# Reshaping a minibinder, side chain by side chain

Our target is a bacterial 2-C-methyl-D-erythritol 2,4-cyclodiphosphate synthase.

Target sequence: MFRIGLGKDLHKLATGRKFLLGGVELPFEKGEAGHSDGDVLAHALADALLGAAGLADIGELFPPADPAWKDADSMKLLGISWNKAREAGWRIVNIDCVITCEKPRILPFRDKICASLAGTLGVDKSAVFVKAKTNEGLGELGHSEAVEALVVCLLERDDT

Starting binder: GVSEKEVREMERAFEKALKKSIINLLIATTDLANAYAKFYGKGSREYREKAEKMVEVGLRALDEKEKKSKYPAKDFRLWRSTLRSVLR

This is the structural model for those sequences.
Amino acid sequence: MFRIGLGKDLHKLATGRKFLLGGVELPFEKGEAGHSDGDVLAHALADALLGAAGLADIGELFPPADPAWKDADSMKLLGISWNKAREAGWRIVNIDCVITCEKPRILPFRDKICASLAGTLGVDKSAVFVKAKTNEGLGELGHSEAVEALVVCLLERDDT
Amino acid sequence: GVSEKEVREMERAFEKALKKSIINLLIATTDLANAYAKFYGKGSREYREKAEKMVEVGLRALDEKEKKSKYPAKDFRLWRSTLRSVLR
């Protein structure tokens, strides 16, 4: 059987923070603020995988009030989320991602981001694809005040 | 690979995490399971014995946390299943 998962996350950008996508630091004067290290792509992907498996959303698995959020590595949270879906018998068919931000430029780092995500998930790099868009100069996204990730995944499991 | 020294460091981190928050425990358990898999080999008897013992210890820590927690029982069921998932 096949299942589709959808994940979406948005983080404010602030000076003094690293700009992280899928565990890869990109050069920019701002980075994601919020829970954990703020990696918007890792969060959205974790949510997509949990959703496709029908298990939880990321906030149920990792309670927002838990003080360890501020120290958490989002790629580790992603790995934990995937372990749950994999334990339930799910396999990744493919993952498709859109990152919306004006800066930094994402495409020079796409291969590194895909490799980083694939390594954490234990899949071939060709299973992961990342696209980038601006918000056409509009709103917080268009003024480099926020970054957004949208992730779709397809999971497969043998019928029972 | 991972060295024996690194494995022992992660075992110590896991022991400390038993008394920390839920997210700390989940991360430390996952990190240690991965270290055991790399050091012993995931198909080995040593890996299975070490990882199963680690999960058993983590589950007992969740039992103790539940006695003092305001989180509902359904959340602890989710976290217990999450600890067990590292064995796959």
């Amino acid at each position: 059987m096949f299942r589709i998962g959808l994940g979406k996350d948005l983080h404010k950008l602030a000076t003094g923070r690293k700009f992280l996508l899928g565990g890869v630091e990109l050069p920019f004067e701002k980075g994601e603020a919020g829970h954990s290290d703020g990696d918007v792509l890792a969060h959205a992907l974790a949510d997509a995988l949990l959703g496709a498996a029908g298990l939880a959303d990321i906030g149920e698995l990792f309670p927002p009030a838990d003080p360890a959020w501020k120290d958490a590595d989002s790629m580790k949270l992603l790995g934990i989320s995937w372990n749950k879906a994999r334990e339930a018998g799910w396999r990744i068919v493919n993952i498709d991602c859109v990152i919306t931000c004006e800066k930094p430029r994402i495409l020079p780092f796409r291969d590194k981001i895909c490799a980083s995500l694939a390594g954490t998930l234990g899949v071939d790099k060709s299973a992961v694809f990342v696209k980038a868009k601006t918000n056409e100069g509009l709103g917080e996204l268009g003024h480099s005040e926020a970054v957004e990730a949208l992730v779709v995944c397809l999971l497969e499991r043998d019928d029972t | 690979g991972v060295s024996e020294k690194e494995v022992r460091e992660m075992e110590r981190a896991f022991e400390k995490a038993l008394k920390k928050s839920i997210i700390n425990l989940l991360i430390a358990t996952t990190d240690l399971a991965n270290a055991y898999a790399k050091f012993y080999g995931k198909g080995s008897r040593e890996y299975r014995e070490k990882a199963e013992k680690m999960v058993e210890v983590g589950l007992r820590a969740l039992d103790e946390k539940e006695k003092k927690s305001k989180y509902p029982a359904k959340d602890f069921r989710l976290w217990r299943s999450t600890l067990r998932s590292v064995l796959r």

Every structure and effect we discuss comes from a structural model, so each is a plausible prediction that no experiment has checked.

## 1. S21Y+D31K

We begin with two polar anchors on the binder. S21, in a loop, hydrogen-bonds to the target's D66 and rests against P67, while D31, in helix 2, forms a salt bridge with the target's K76.

S21Y+D31K is expected to be a far weaker binder, and the model cannot place it reliably. Lysine facing K76 would turn attraction into repulsion, and tyrosine may be too large for the serine's spot. Either could be responsible.

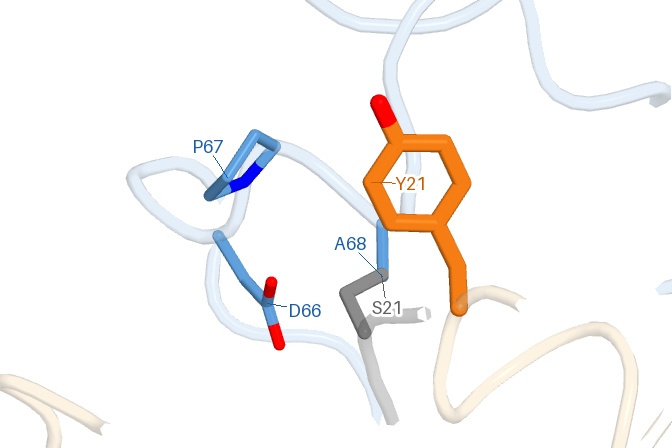
S21Y beside the target's D66, P67 and A68, with the old side chain gray, the new one orange and target residues blue. Dashes in these pictures mark polar contacts in a single prediction; the text goes by what most predictions agree on, which may be fewer bonds.

## 2. N24S+V86I

Now look at the margins. The binder's N24, in helix 2, only grazes the target's A68, and its V86, in helix 4, has no lasting contact with the target.

Predicted affinity increases, and this mutant becomes the running best. S24 still just brushes A68, I86 lightly touches the target's N83, and the binder's S85 gains a backbone hydrogen bond to N83. Perhaps the end of helix 4 sits more snugly, though we cannot separate the two substitutions.

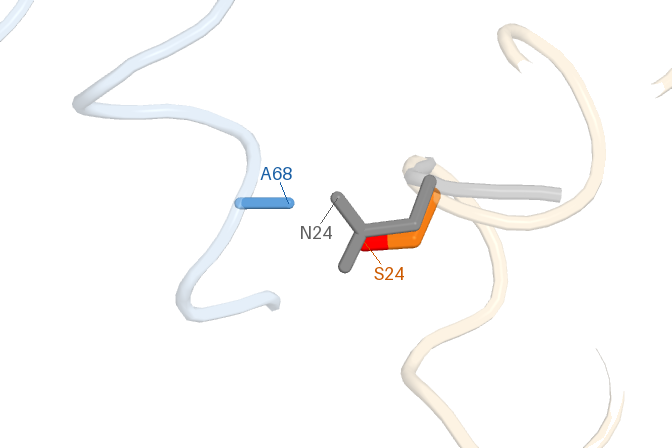
N24S next to the target's A68.

## 3. L26I+I27V

These neighbors in helix 2 both make nonpolar contacts: L26 with the target's F62, and I27 with its L77.

With L26I+I27V, predicted affinity is essentially unchanged, so we keep the running best. I26 leans on the target's I80 instead, and the shorter V27 only skims K76, L77 and I80. The binder's W79 also gains a hydrogen bond to the backbone of the target's E60. Gains and losses may simply cancel.

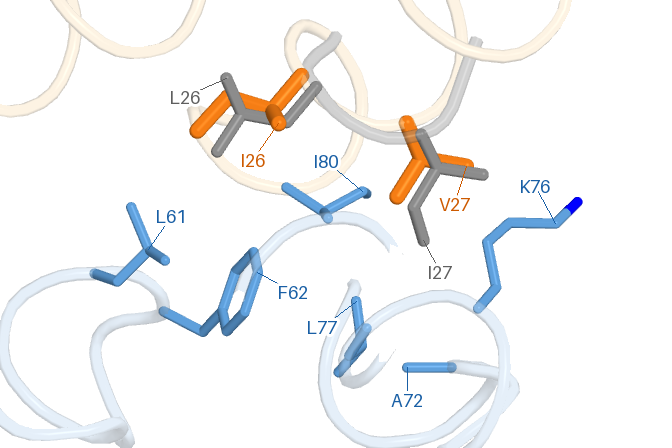
L26I+I27V with the target's F62, K76, L77 and I80.

## 4. I23Q+Y71K

The binder's I23, in helix 2, nestles among the target's F62, P63, D66, A68 and W69, and its backbone hydrogen-bonds to D66. The binder's Y71 reaches P63 from a loop.

The pair is predicted to impair binding severely, leaving no dependable picture of the complex. Both substitutions put long, flexible polar groups against a largely nonpolar patch, which may explain the loss.

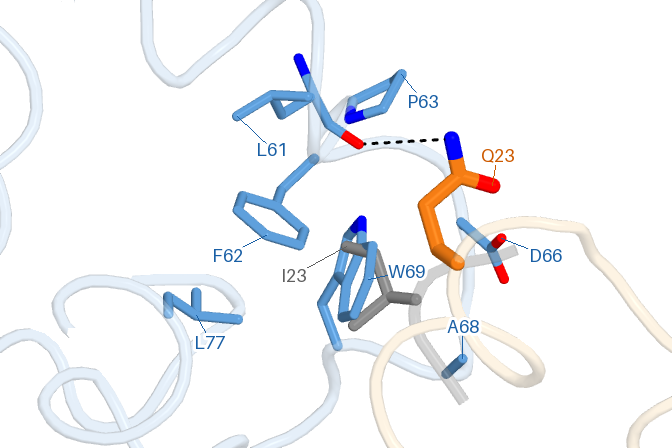
I23Q among the target's F62, P63, D66, A68 and W69.

## 5. I27F+S81W

What happens with aromatic rings at these two sites? I27 lies against the target's L77, and S81, in helix 4, hydrogen-bonds to the target's K84.

Predicted affinity decreases sharply, and the binder's position becomes uncertain. Tryptophan cannot accept a hydrogen bond as serine's hydroxyl does, and either ring might crowd the interface.

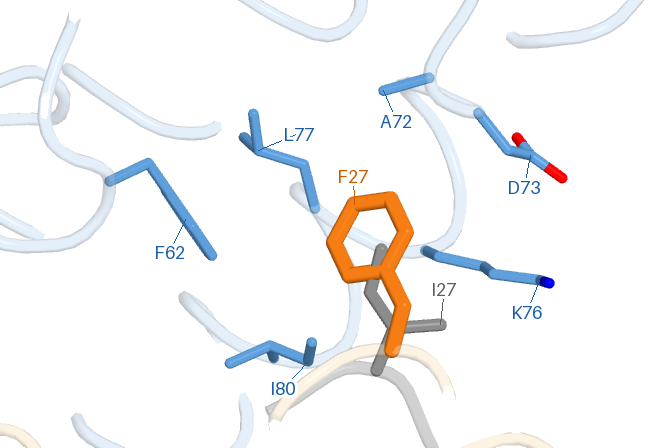
I27F near the target's F62, K76, L77 and I80.

## 6. Y71F

Here we remove only the hydroxyl from the binder's Y71, the residue that touches the target's P63.

Y71F is predicted to diminish binding greatly, and the model finds no convincing arrangement. The contacts don't explain this: phenylalanine keeps the ring, and the hydroxyl has no evident hydrogen bond to the target.

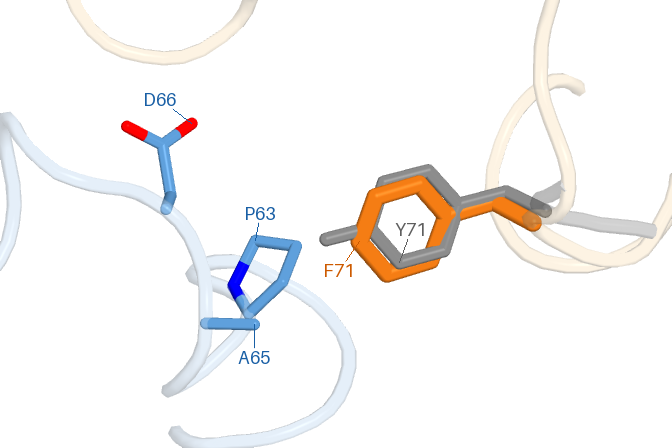
Y71F, overlaid on the earlier design's pose, with the target's P63, A65 and D66.

## 7. I23S+T30W

This mutant shrinks one helix 2 residue and enlarges another. I23 occupies the patch around the target's F62, P63 and W69, while T30 touches the target's I80.

Predicted affinity holds about level, and the running best stays. S23 keeps the backbone hydrogen bond to D66 and adds another, but loses the rest of the patch. The binder's S21 also lets go of P67, and its I22 of D66. Meanwhile W30 spreads across the target's K76, G79, I80 and N83, so a gain there may offset the losses around position 23.

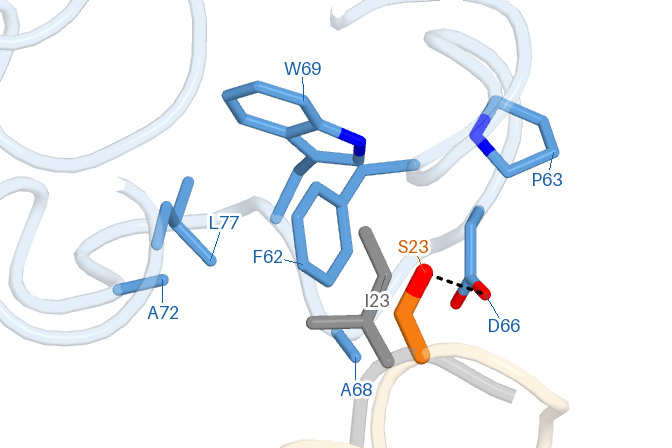
I23S with the target's F62, P63, D66, A68 and W69.

## 8. S21Y+I23V+D31Q

The binder's S21 and I23 both hydrogen-bond to the target's D66, with I23 also covering the nonpolar patch beside it. Its D31 pairs with the target's K76.

We get what is expected to be a much weaker binder, with no trustworthy placement. Glutamine gives up the salt bridge, valine offers less surface, and tyrosine again replaces a small serine. The loss comes even without a positive charge at 31, but we cannot pin it on one substitution.

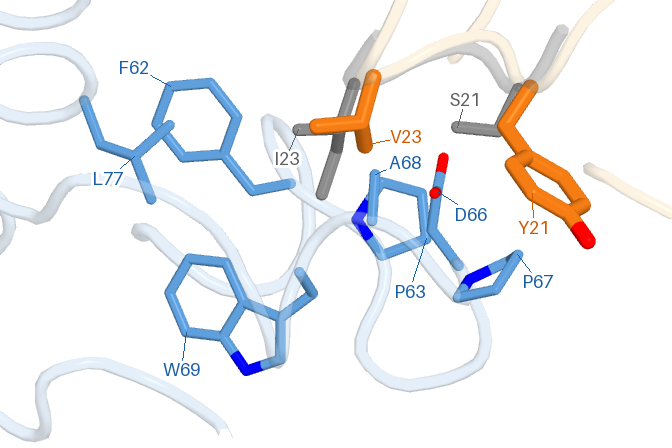
I23V+S21Y, superimposed on the earlier design's pose, near the target's F62, P63, D66, P67 and W69.

## 9. L26M

The binder's L26 sits against the target's F62. Methionine is also nonpolar, but unbranched and more flexible.

L26M is predicted to impair binding. M26 still meets F62, so the contacts offer no clear explanation. A branched side chain may fit this space better, or give up less freedom on binding.

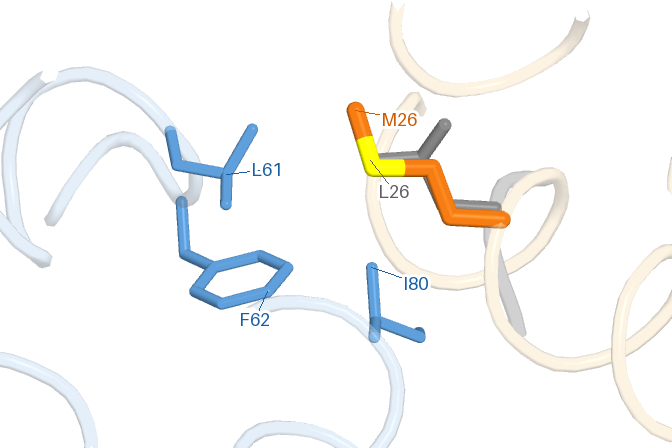
L26M beside the target's L61, F62 and I80.

## 10. S21V+T30M

Next, two hydroxyl-bearing residues become nonpolar. S21 contacts the target's D66 and P67, and T30 its I80.

Predicted affinity decreases steeply, and the model settles on no clear complex. Valine cannot supply serine's side-chain hydrogen bond to D66. That is a plausible cause, although M30 may contribute.

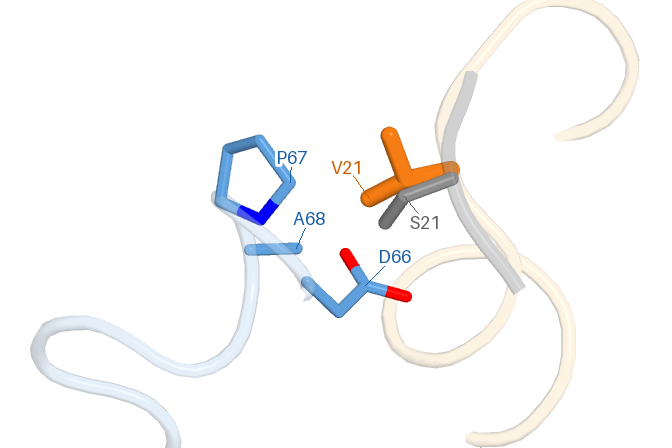
S21V with the target's D66, P67 and A68.

## 11. I22F+Y71F

The binder's I22, in helix 2, holds the target's D66 through a backbone hydrogen bond, and Y71 lies against the target's P63.

This mutant is predicted to diminish binding drastically, and its placement is unreliable. Since Y71F did as much alone, we learn little about phenylalanine at 22.

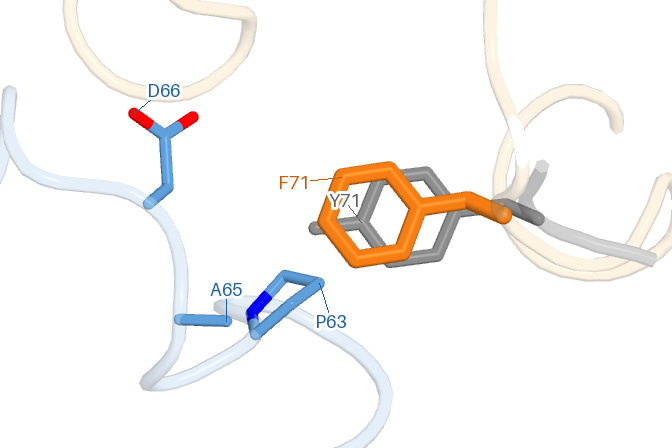
Y71F near the target's P63, A65 and D66.

## 12. I22V+I23L+S85A

The backbones of I22 and I23 both bond to the target's D66, and I23's side chain covers the adjoining patch. In helix 4, S85 touches the target's E87 and makes a backbone hydrogen bond to N83.

Conservative as it looks, the mutant is expected to be a far weaker binder, and no credible complex emerges. All three backbones could still form hydrogen bonds, so side-chain shape may matter, though we cannot say at which position.

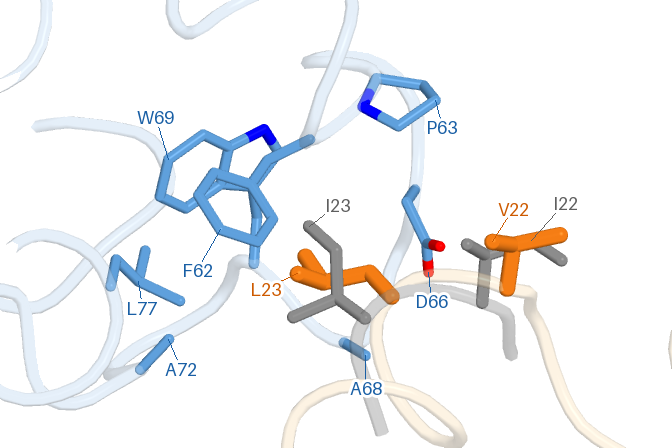
I23L+I22V with the target's F62, P63, D66, A68 and W69.

## 13. T30Y

We return to the binder's T30, which touches only the target's I80, and change it alone.

T30Y is predicted to boost binding and joins N24S+V86I in the running best. Y30 lies across the target's K76, G79 and I80, although the binder's S85 loses its backbone bond to N83. Glycine has no side chain, so G79 probably leaves a shallow space that a flat ring covers better than threonine can.

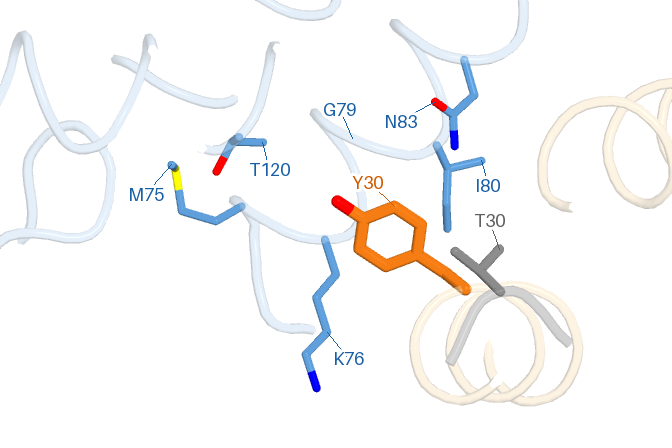
T30Y alongside the target's K76, G79, I80 and N83.

## 14. Y71F+L78N

The binder's L78, in helix 4, now touches the target's A56, E60, L61 and K84. Y71 remains against the target's P63.

Predicted affinity decreases by a wide margin. F71 keeps the P63 contact this time, while N78 trades leucine's broad packing for a hydrogen bond to K84. That looks like a poor exchange, but Y71F was damaging alone and may account for much of the result.

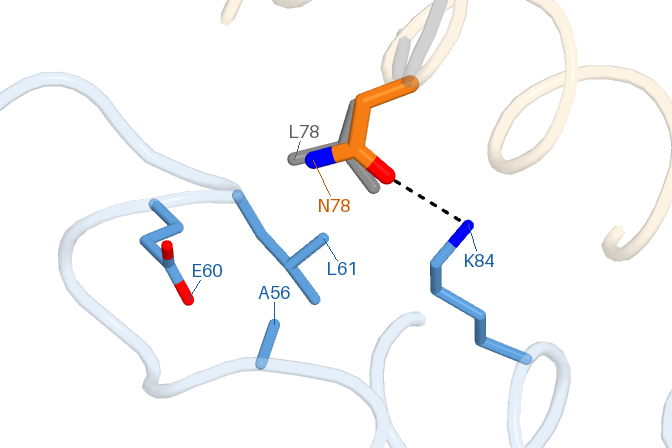
L78N with the target's A56, E60, L61 and K84.

## 15. I27V+T82Y

I27 rests against the target's A72 and L77. T82, in helix 4, touches the target's L61 and K84 and hydrogen-bonds to the latter.

Together the substitutions are predicted to impair binding heavily. V27 makes only glancing contacts, and Y82 meets the target's I80 instead of L61 and K84. Because I27V was tolerated alongside L26I, suspicion falls on the loss of threonine's compact fit and hydrogen bond.

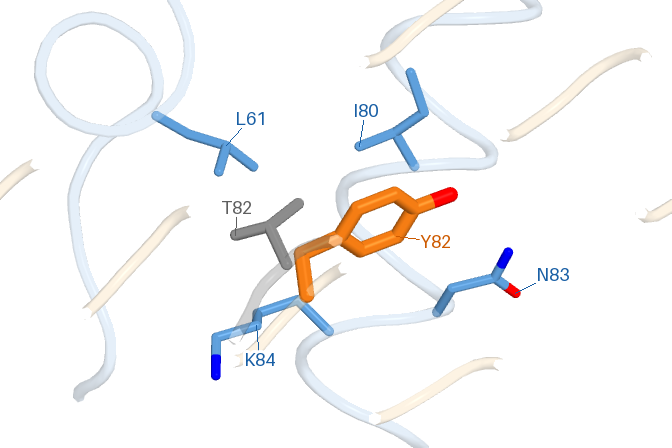
T82Y among the target's L61, I80, N83 and K84.

## 16. Y30W+K42F+I86F

Y30 covers the target's K76, G79 and I80, and the binder's I86 also reaches I80. K42, in a binder loop, sits near the target's R86, positive charge against positive charge.

This combination is predicted to improve binding and becomes the running best. W30 covers G79, I80 and N83, F86 keeps the I80 contact, and F42 makes no lasting contact with the target. The binder's S85 now hydrogen-bonds to N83 through both backbone and side chain. On the other hand, its T82 loses packing against K84, and its R88 comes near the target's R86.

Larger rings and relief of the K42 repulsion could each help, but these substitutions arrive together and share the credit.

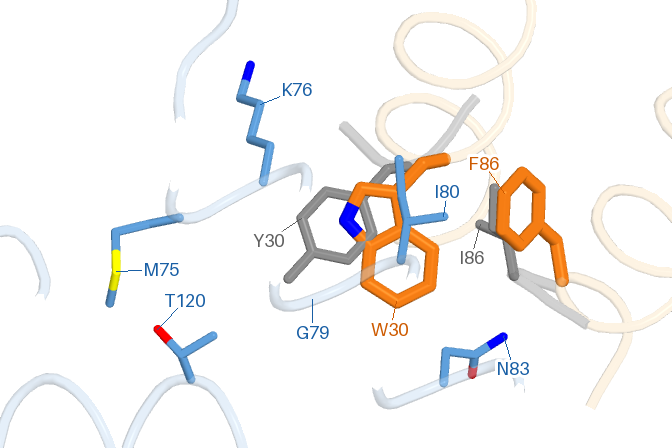
Y30W+I86F with the target's K76, G79, I80 and N83.

## 17. I23S

With W30 in place, we change I23 alone. It still lies among the target's F62, P63, D66, A68 and W69.

The mutant is expected to be a weaker binder, so isoleucine stays. S23 hydrogen-bonds to D66 through backbone and side chain but abandons the other partners. The extra bond apparently cannot repay the lost nonpolar contact, which supports the idea that W30 masked this cost in mutant 7.

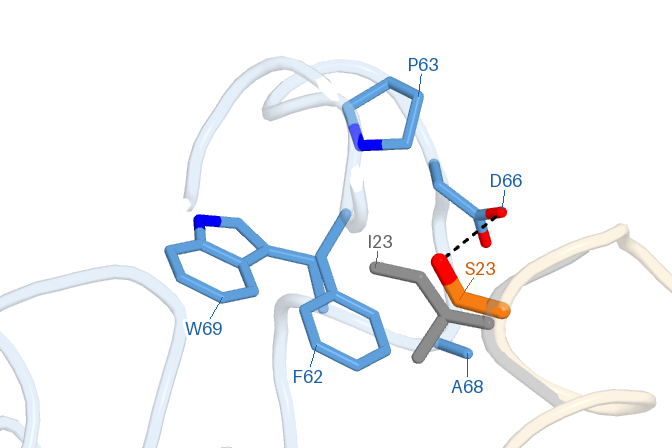
I23S beside the target's F62, P63, D66, A68 and W69.

## What this target wants

The best design overall is mutant 16, which carries N24S+T30W+K42F+V86F relative to the start. It is expected to be a much stronger binder, and its interface is modelled with confidence.

Final binder: GVSEKEVREMERAFEKALKKSIISLLIATWDLANAYAKFYGFGSREYREKAEKMVEVGLRALDEKEKKSKYPAKDFRLWRSTLRSFLR

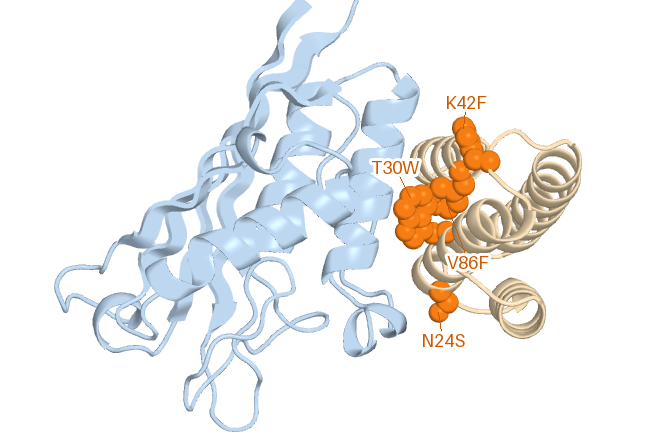
The whole final complex, with the target pale blue, the binder pale orange and side chains that differ from the start as orange spheres.

The predictions favor an interface carried by binder helices 2 and 4. Keep isoleucine at 23 for the target's F62, P63 and W69 patch, branched nonpolar residues at 26 and 27, and leucine at 78 against the target's L61. Around the target's P63, retain the binder's Y71 and W79. The clearest room for growth is position 30, where tyrosine or tryptophan covers the target's G79 and I80. Phenylalanine at 86 also suits I80, though it was never tested alone.

The favored designs also preserve their polar anchors: S21 and the backbone of residues 22 and 23 for the target's D66, D31 for K76, S81 and T82 for K84, and S85 for N83. The final design also pairs its K74 with the target's E60.

The predictions argue most directly against serine at 23, methionine at 26 and phenylalanine at 71. With less certainty, since those substitutions came in combinations, they suggest avoiding bulk at 21, 27, 81 and 82, a polar residue at 78, and loss of the negative charge at 31.